An arginine on one strand of the target, an archaeal peptidylprolyl isomerase, stood out by placing a positive charge beside a greasy patch. The binder facing it was a 121-residue nanobody. Every structure here was modelled and every verdict on binding is a prediction from the modelled interface, so nothing was measured.

Target sequence: MIFLTSFKIVTEALDPDGIGLWDALTGGEEPSDIILLNSSVVLEISYVDSTDTRVDVDVEIELRPDFAPIHVENFLKLTSDGKYDNTEFHRIIDNFMIQGGDIDHLEGRGGYAGKWFGYCNGQESNSSDDCDQSSWTIPDETSSENPGLLHESCTISMAKTAPPNTGGSQFFLIPEDSEPKHLNGVHTVFGEIVSGCEHVTAISEVPTSGESPVNTVQLKNAYIVV

Starting nanobody: QVQLVESGGGLVQAGGSLRLSCAASGFTFSSVYPHWYRQAPGKEREWVAAIESDDGSTHYADSVKGRFTISRDNAKNTVYLQMNSLKPEDTAVYYCNVTMNKGGILLFQYWGQGTQVTVSS

Folding the sequences together gives this model.
């Protein structure tokens, strides 16, 4: 049931302009939900490599709605709406993770859910009427009893504040040499990097001032593939 | 070696009060975010309260707002949960947890062994 709901909502968000291909594949106006079962997102990232050259790389993430359907729906919604385009990986910690997805601003203090999922600053609510969009969050899809996917190398997970149910738009990617197990049951892993994880590792090693990259690491574009 | 030891649990009548303590050794509370969680039989562990390390701001689950107060004494390396107007649904094992979140990502956490609170009607 959850997959079908997420599948349907994401398909509607992915094709707001309506194209004849969707009609042909689905036999009507209702968009096909087939994409959700096999959807990946490609992140096009620009960074300055170890040769002092700015390069463009692709990271492809296979999403796992079987473990984290709401996180996947949120990520796909934000992606299809172009919210991640021209954002940055503003926080980088070698041997740990690279963090980005602040759709409000570049510095990492912002971000919100791509639509109303029923949570305002981590508190469940029946209506968005008293909840500013900047406070829209998604529920955790992990717990100490049922952690789901674990924080292994080459995975994507959701950033959040200390209270539960406070994920918005910010996420982090785990490089090849990192398995931060203390995050299991607290942060929701919602996908696996199937191509380009070596780029995540290289980006995690860029020069930083504190935890901020010296040269901008830009998420130029995010897009969905099937 | 890091240890968190909860104490102060027990049996109390509905409407009563208890004060839980969480004493830390092996690290200093002033640099971390203490939390209280609870777990009722057959239910998932739920967050109850937190106190910020920087400005002392307190946060509560809706189910306990106005009844529970989290506080800390950095000199004693101890965090407290004052529980007033207790209800039978507050019956649970209460856990002290300390975390360090930076930039919205958990850097580490530690759990105590828990203390039982039973509220009779």
């Amino acid at each position: 049931m959850i997959f079908l709901t997420s599948f349907k909502i994401v398909t509607e968000a992915l094709d707001p302009d309506g194209i004849g291909l969707w009609d042909a594949l689905t036999g009507g106006e209702e968009p096909s939900d087939i994409i959700l079962l096999n959807s990946s997102v490609v992140l096009e990232i620009s960074y300055v490599d170890s040769t002092d050259t700015r390069v463009d790389v692709d990271v492809e993430i296979e999403l796992r709605p079987d473990f984290a359907p709401i996180h996947v729906e949120n990520f796909l919604k934000l992606t299809s709406d172009g919210k991640y385009d021209n954002t940055e990986f503003h926080r980088i910690i070698d041997n740990f993770m690279i963090q980005g997805g602040d759709i409000d601003h570049l510095e990492g203090r912002g971000g919100y859910a791509g639509k109303w999922f029923g949570y305002c600053n981590g508190q469940e609510s029946n209506s968005s009427d008293d909840c500013d969009q900047s406070s829209w969050t998604i529920p955790d899809e992990t717990s100490s009893e049922n952690p789901g996917l674990l924080h292994e190398s080459c995975t994507i997970s959701m950033a959040k504040t200390a209270p539960p149910n406070t994920g918005g738009s910010q996420f982090f990617l785990i490089p090849e040499d990192s398995e931060p197990k203390h995050l299991n049951g607290v942060h929701t892993v919602f996908g696996e990097i199937v191509s380009g994880c070596e780029h995540v590792t290289a980006i995690s090693e860029v020069p930083t001032s504190g935890e901020s990259p010296v040269n901008t690491v830009q998420l130029k574009n995010a897009y969905i593939v099937v | 070696q890091v240890q968190l030891v909860e104490s102060g649990g027990g049996l109390v009548q509905a409407g009563g009060s208890l004060r839980l303590s969480c004493a830390a050794s092996g690290f200093t509370f002033s640099s971390v975010y203490p939390h209280w969680y609870r777990q009722a039989p057959g239910k998932e562990r739920e967050w109850v309260a937190a106190i910020e390390s920087d400005d002392g701001s307190t946060h509560y689950a809706d189910s306990v707002k106005g009844r529970f107060t989290i506080s800390r004494d950095n000199a004693k390396n101890t965090v407290y949960l004052q529980m007033n107007s207790l209800k039978p649904e507050d019956t649970a094992v209460y856990y002290c947890n300390v975390t360090m979140n930076k930039g919205g990502i958990l850097l580490f956490q530690y759990w105590g062994q828990g203390t039982q609170v039973t509220v009779s009607s």

Numbering runs sequentially along each chain, without an antibody scheme. That arginine was R91, and the nanobody reached it mainly through CDR3, with I105 resting on the target's F96, M97, Q99, F172, L183 and H187. Each candidate was built on the incumbent, the best design so far, and compared with it.

## Candidate 1: G103N/G104F/L106N

These CDR3 positions all made backbone hydrogen bonds: G103 to the target's Q99, G104 to K160, and L106 to H182 and H187. L106 also leaned on V186. Predicted affinity fell sharply, and no reliable binding pose emerged. Replacing two glycines and a nonpolar contact may have upset the loop, but no single swap could be blamed.

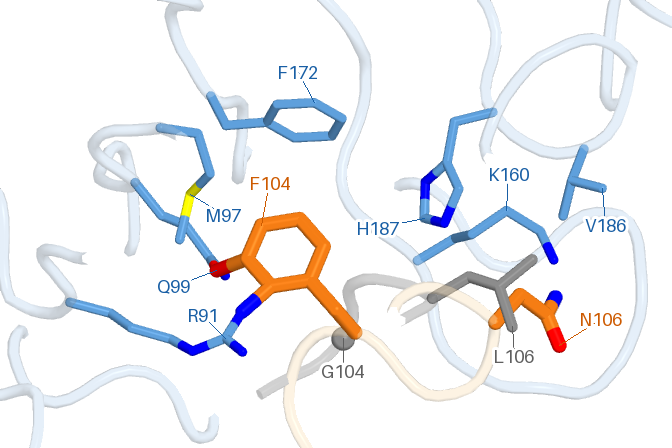
G104F and L106N near target Q99, K160, V186 and H187, with old side chains gray, new ones orange and target residues blue. Here and below, any dashes link polar atoms that lie close in one sampled model; the description keeps to bonds found in a majority of the models.

## Candidate 2: G104L

Only G104 changed, the glycine that bonded backbone to backbone with the target's K160. The swap was predicted to weaken binding greatly. The model could not place this candidate with confidence; perhaps a branched, greasy side chain suited the polar surroundings poorly.

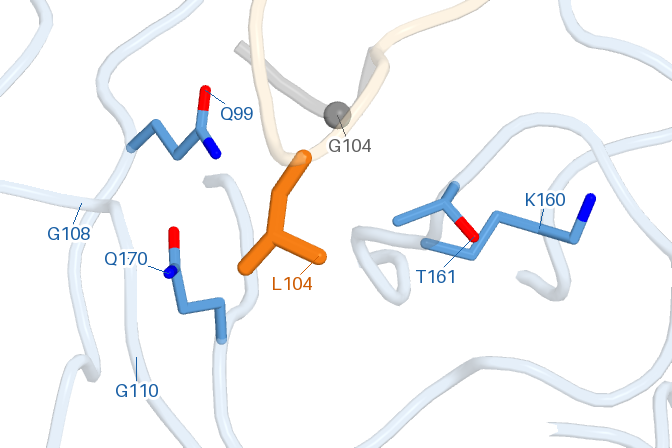
G104L among target Q99, K160, T161 and Q170.

## Candidate 3: G103H/G104T/L107N

Both glycines, bonded to target Q99 and K160, were replaced along with L107, whose backbone bonded to H182. This candidate ranked lower. Its pose was uncertain, though threonine's branching next to the backbone could have strained the loop.

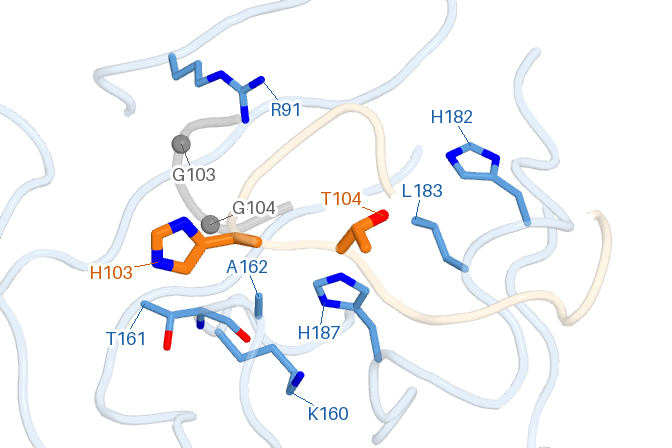
G103H and G104T laid onto the earlier pose, near target R91, K160 and T161.

## Candidate 4: L106F/L107Y/F108W

Larger aromatics went into a CDR3 stretch where L106 and L107 bonded to the target's H182 and F108 merely grazed it. Predicted affinity was lower. No dependable pose was found, so crowding around that histidine was only a possible explanation.

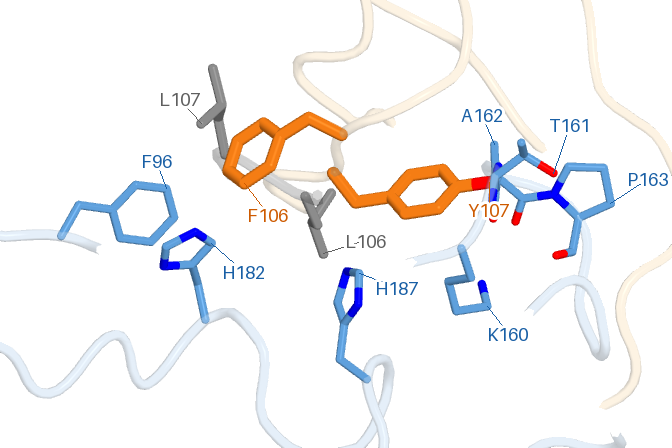
L106F and L107Y laid onto the earlier pose, near target F96, H182 and H187.

## Candidate 5: G103I/L106I/Q109N

Binder G103 had bonded to target Q99, L106 had engaged H182, H187 and V186, and Q109 had brushed V186. Together the swaps were predicted to diminish binding severely. The pose was again unresolved. Isoleucine restricts the backbone more than glycine or leucine, which may have mattered in a loop attached through its backbone.

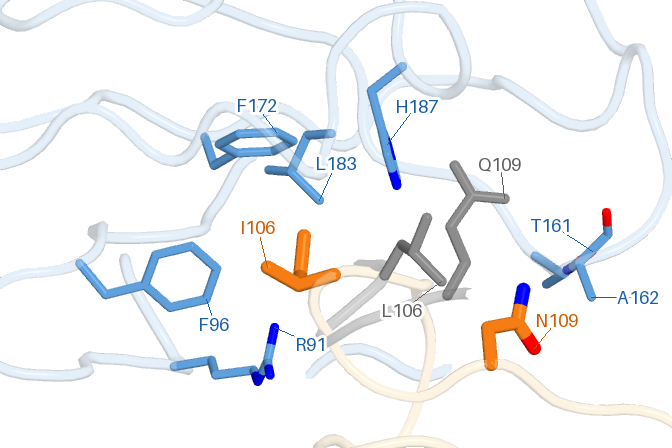
L106I and Q109N, with target R91, F96, L183 and H187.

## Candidate 6: K102E

This swap reversed the charge of K102, which formed a salt bridge with the target's E211, lay against R91 and bonded to it through the backbone. Predicted affinity dropped steeply, leaving no trustworthy pose. Glutamate probably turned attraction to E211 into repulsion, and the nearby positive R91 did not appear to compensate.

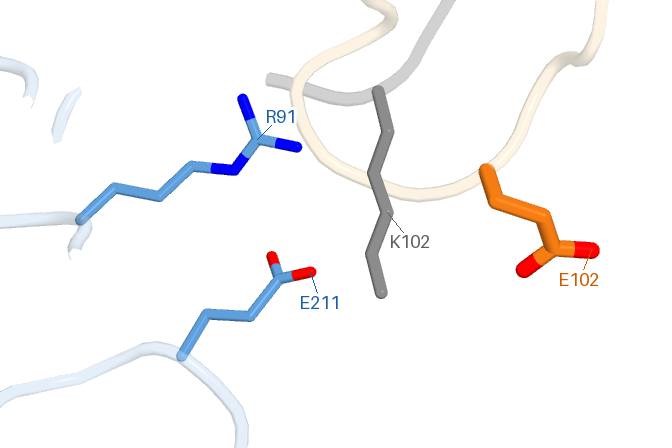
K102E laid onto the earlier pose, beside target R91 and E211.

## Candidate 7: N101F/K102R/G104R

In the binder, N101 touched target A162, K102 paired with E211, and G104 offered only its backbone to K160. The combination was predicted to strengthen binding greatly and became the incumbent.

F101 spread across the target's K160, T161 and A162. R102 kept the salt bridge and the backbone bond to R91, despite the like charge. R104 retained its bond to K160, packed against K160 and T161, and hydrogen-bonded to the backbone of target G108 and R109. Framework residues Q39 and E44 gained hydrogen bonds to target E145 and N146, respectively.

So position 104 had room for a side chain. Arginine's flexible stem and polar tip plausibly reached partners that leucine, phenylalanine and threonine could not, although the credit belonged to the three swaps jointly.

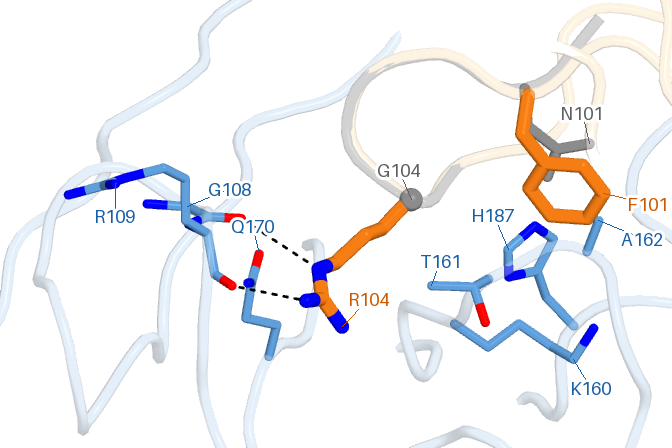
G104R and N101F beside target G108, R109, K160, T161 and A162.

## Candidate 8: G103Q/I105E/L106Q

Polar side chains replaced G103, bonded to target Q99; I105, seated on the patch around F96 and F172; and L106, lying against H182 and V186. The candidate ranked far lower and had no convincing pose. Burying glutamate among nonpolar residues was a likely cost, though it was not tested alone.

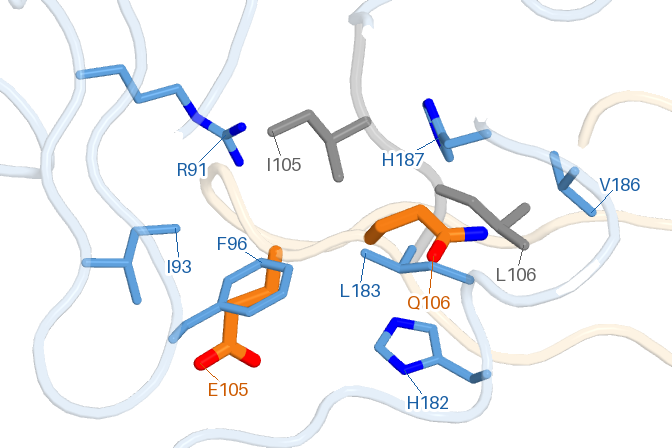
I105E and L106Q laid onto the earlier pose, near target F96, H182, L183 and V186.

## Candidate 9: R104T/I105V/F108P

Binder R104 had reached target G108, R109, K160 and T161, I105 had occupied the nonpolar patch, and F108 had no lasting contact. Predicted affinity was much lower. Without a reliable pose the cause stayed open: threonine lacked arginine's reach, valine would fill less space, and proline could have bent the loop.

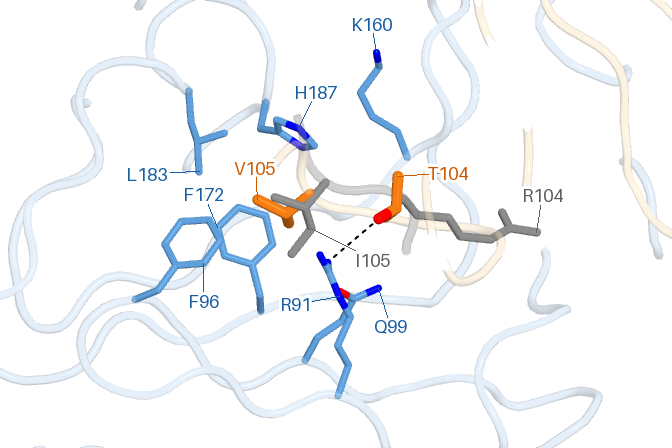
I105V and R104T, with target F96, Q99, K160 and F172.

## Candidate 10: F101P/I105T/L106Y

These swaps replaced F101 on the target's K160–A162 loop, I105 on the nonpolar patch and L106 against H182 and V186. They were predicted to weaken binding drastically. The model settled on no pose, and losing the aromatic ring while adding a hydroxyl at 105 may have spoiled packing in both places.

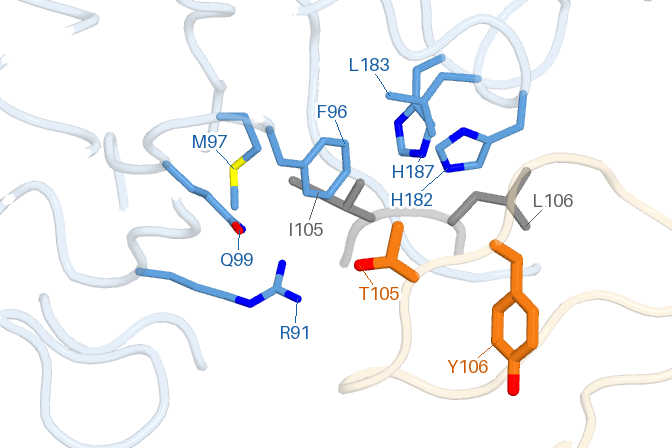
I105T and L106Y laid onto the earlier pose, near target F96, M97, H182 and H187.

## Candidate 11: F101Y/R104G/F108V

F101, which covered the target's K160–A162 loop, gained a hydroxyl. R104, which reached the backbone of target G108 and R109, reverted to glycine, and the binder's noncontacting F108 shrank. Predicted affinity fell a long way.

This time the pose held. Y101 hydrogen-bonded to K160 and packed on T161 and A162, while V108 made no steady contact. G104 kept only the backbone bond to K160, so losing arginine's side-chain contacts was the most visible explanation, though not an isolated one.

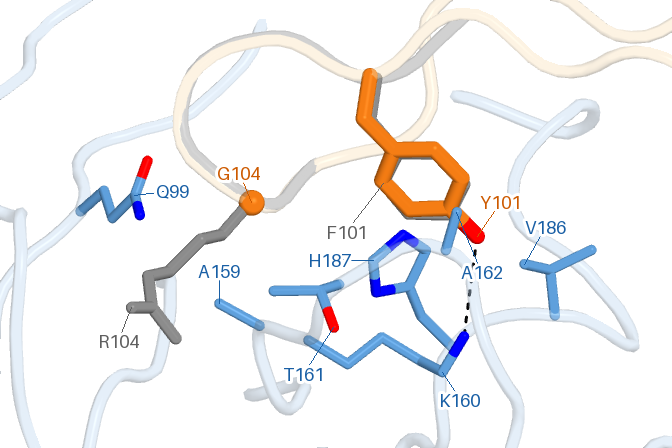
R104G and F101Y near target A159, K160, T161 and A162.

## Candidate 12: Y33W/M100Y/G103Y

In CDR1, Y33 rested on target A162. In CDR3, M100 had no stable contact and G103 bonded to Q99. Predicted affinity rose, and this candidate took over as incumbent.

W33 extended onto the target's P163, and Y103 packed against R91 while preserving the bond to Q99. Y100 stayed out of contact, and framework Q39 lost its bond to E145. Aromatic faces suit both proline and arginine, so broader packing probably helped. Glycine was evidently not required at 103, and the earlier swaps there had all been entangled with others.

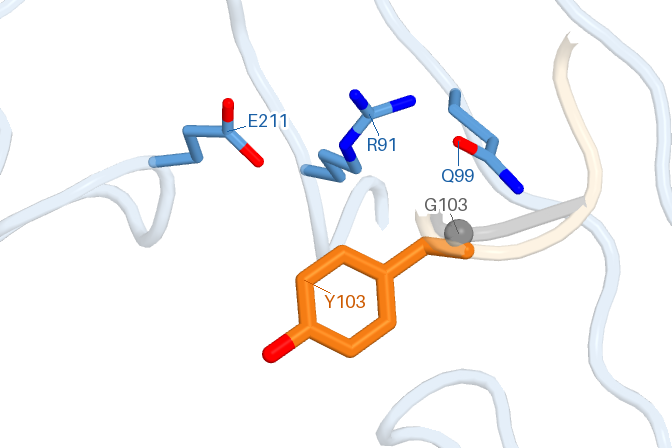
G103Y with target R91, Q99 and E211.

## Candidate 13: P34W

P34, in CDR1, had no persistent contact with the target. Swapping it for tryptophan was predicted to boost binding, giving a new incumbent. W34 made no steady contact either, so the contacts did not explain the gain. An effect on the nanobody's own packing or loop shape was conceivable.

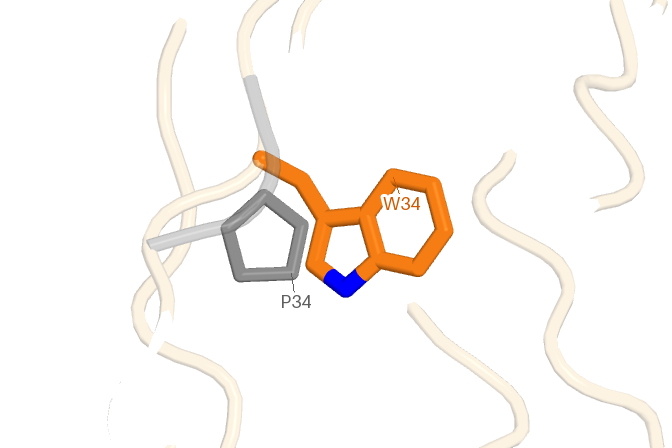
P34W, with no target residue close enough to draw.

## Candidate 14: L107F

By now the binder's L107 only skimmed target R91, F96 and H182. With phenylalanine, predicted affinity was essentially unchanged, and the incumbent stayed. F107 just grazed H182, while H59 in CDR2 picked up a contact with target N121. The ring seemed to find little to grip at this edge.

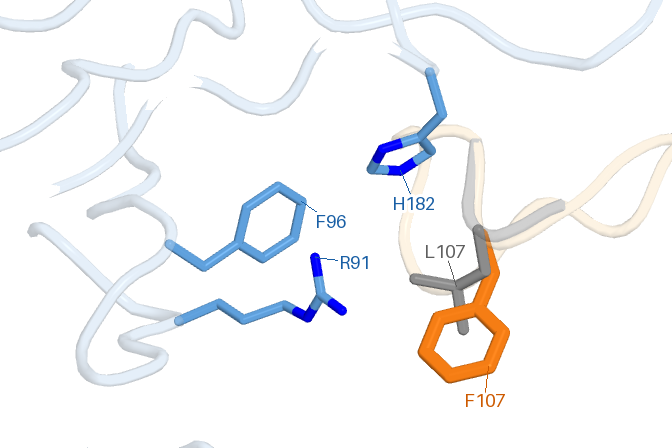
L107F near target R91, F96 and H182.

## What the target wanted

The best design was candidate 13, carrying Y33W/P34W/M100Y/N101F/K102R/G103Y/G104R. It ranked far higher than the start and had a confidently modelled interface.

Final nanobody: QVQLVESGGGLVQAGGSLRLSCAASGFTFSSVWWHWYRQAPGKEREWVAAIESDDGSTHYADSVKGRFTISRDNAKNTVYLQMNSLKPEDTAVYYCNVTYFRYRILLFQYWGQGTQVTVSS

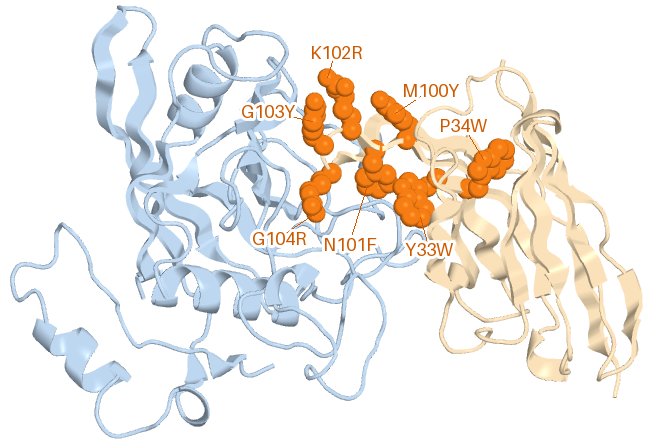
The final complex, with the target pale blue, the binder pale orange and the side chains changed from the start as orange spheres.

The predictions favored a CDR3 that kept its backbone bonds to target R91, Q99, K160, H182 and H187. They favored a positive side chain at binder position 102 for E211, and a long hydrogen-bond donor at 104 to reach the backbone around target R109. Aromatics at 33, 101 and 103 suited the target's K160–P163 loop and R91, although these arrived in groups. Tryptophan at 34 helped by itself, for unclear reasons.

They also favored keeping I105 on the target's F96, M97, F172 and L183, and L106 against V186. Every candidate altering either ranked lower, always with other swaps present. The clearest things to avoid were a negative charge at 102 and leucine at 104, while a ring at 107 brought no predicted benefit.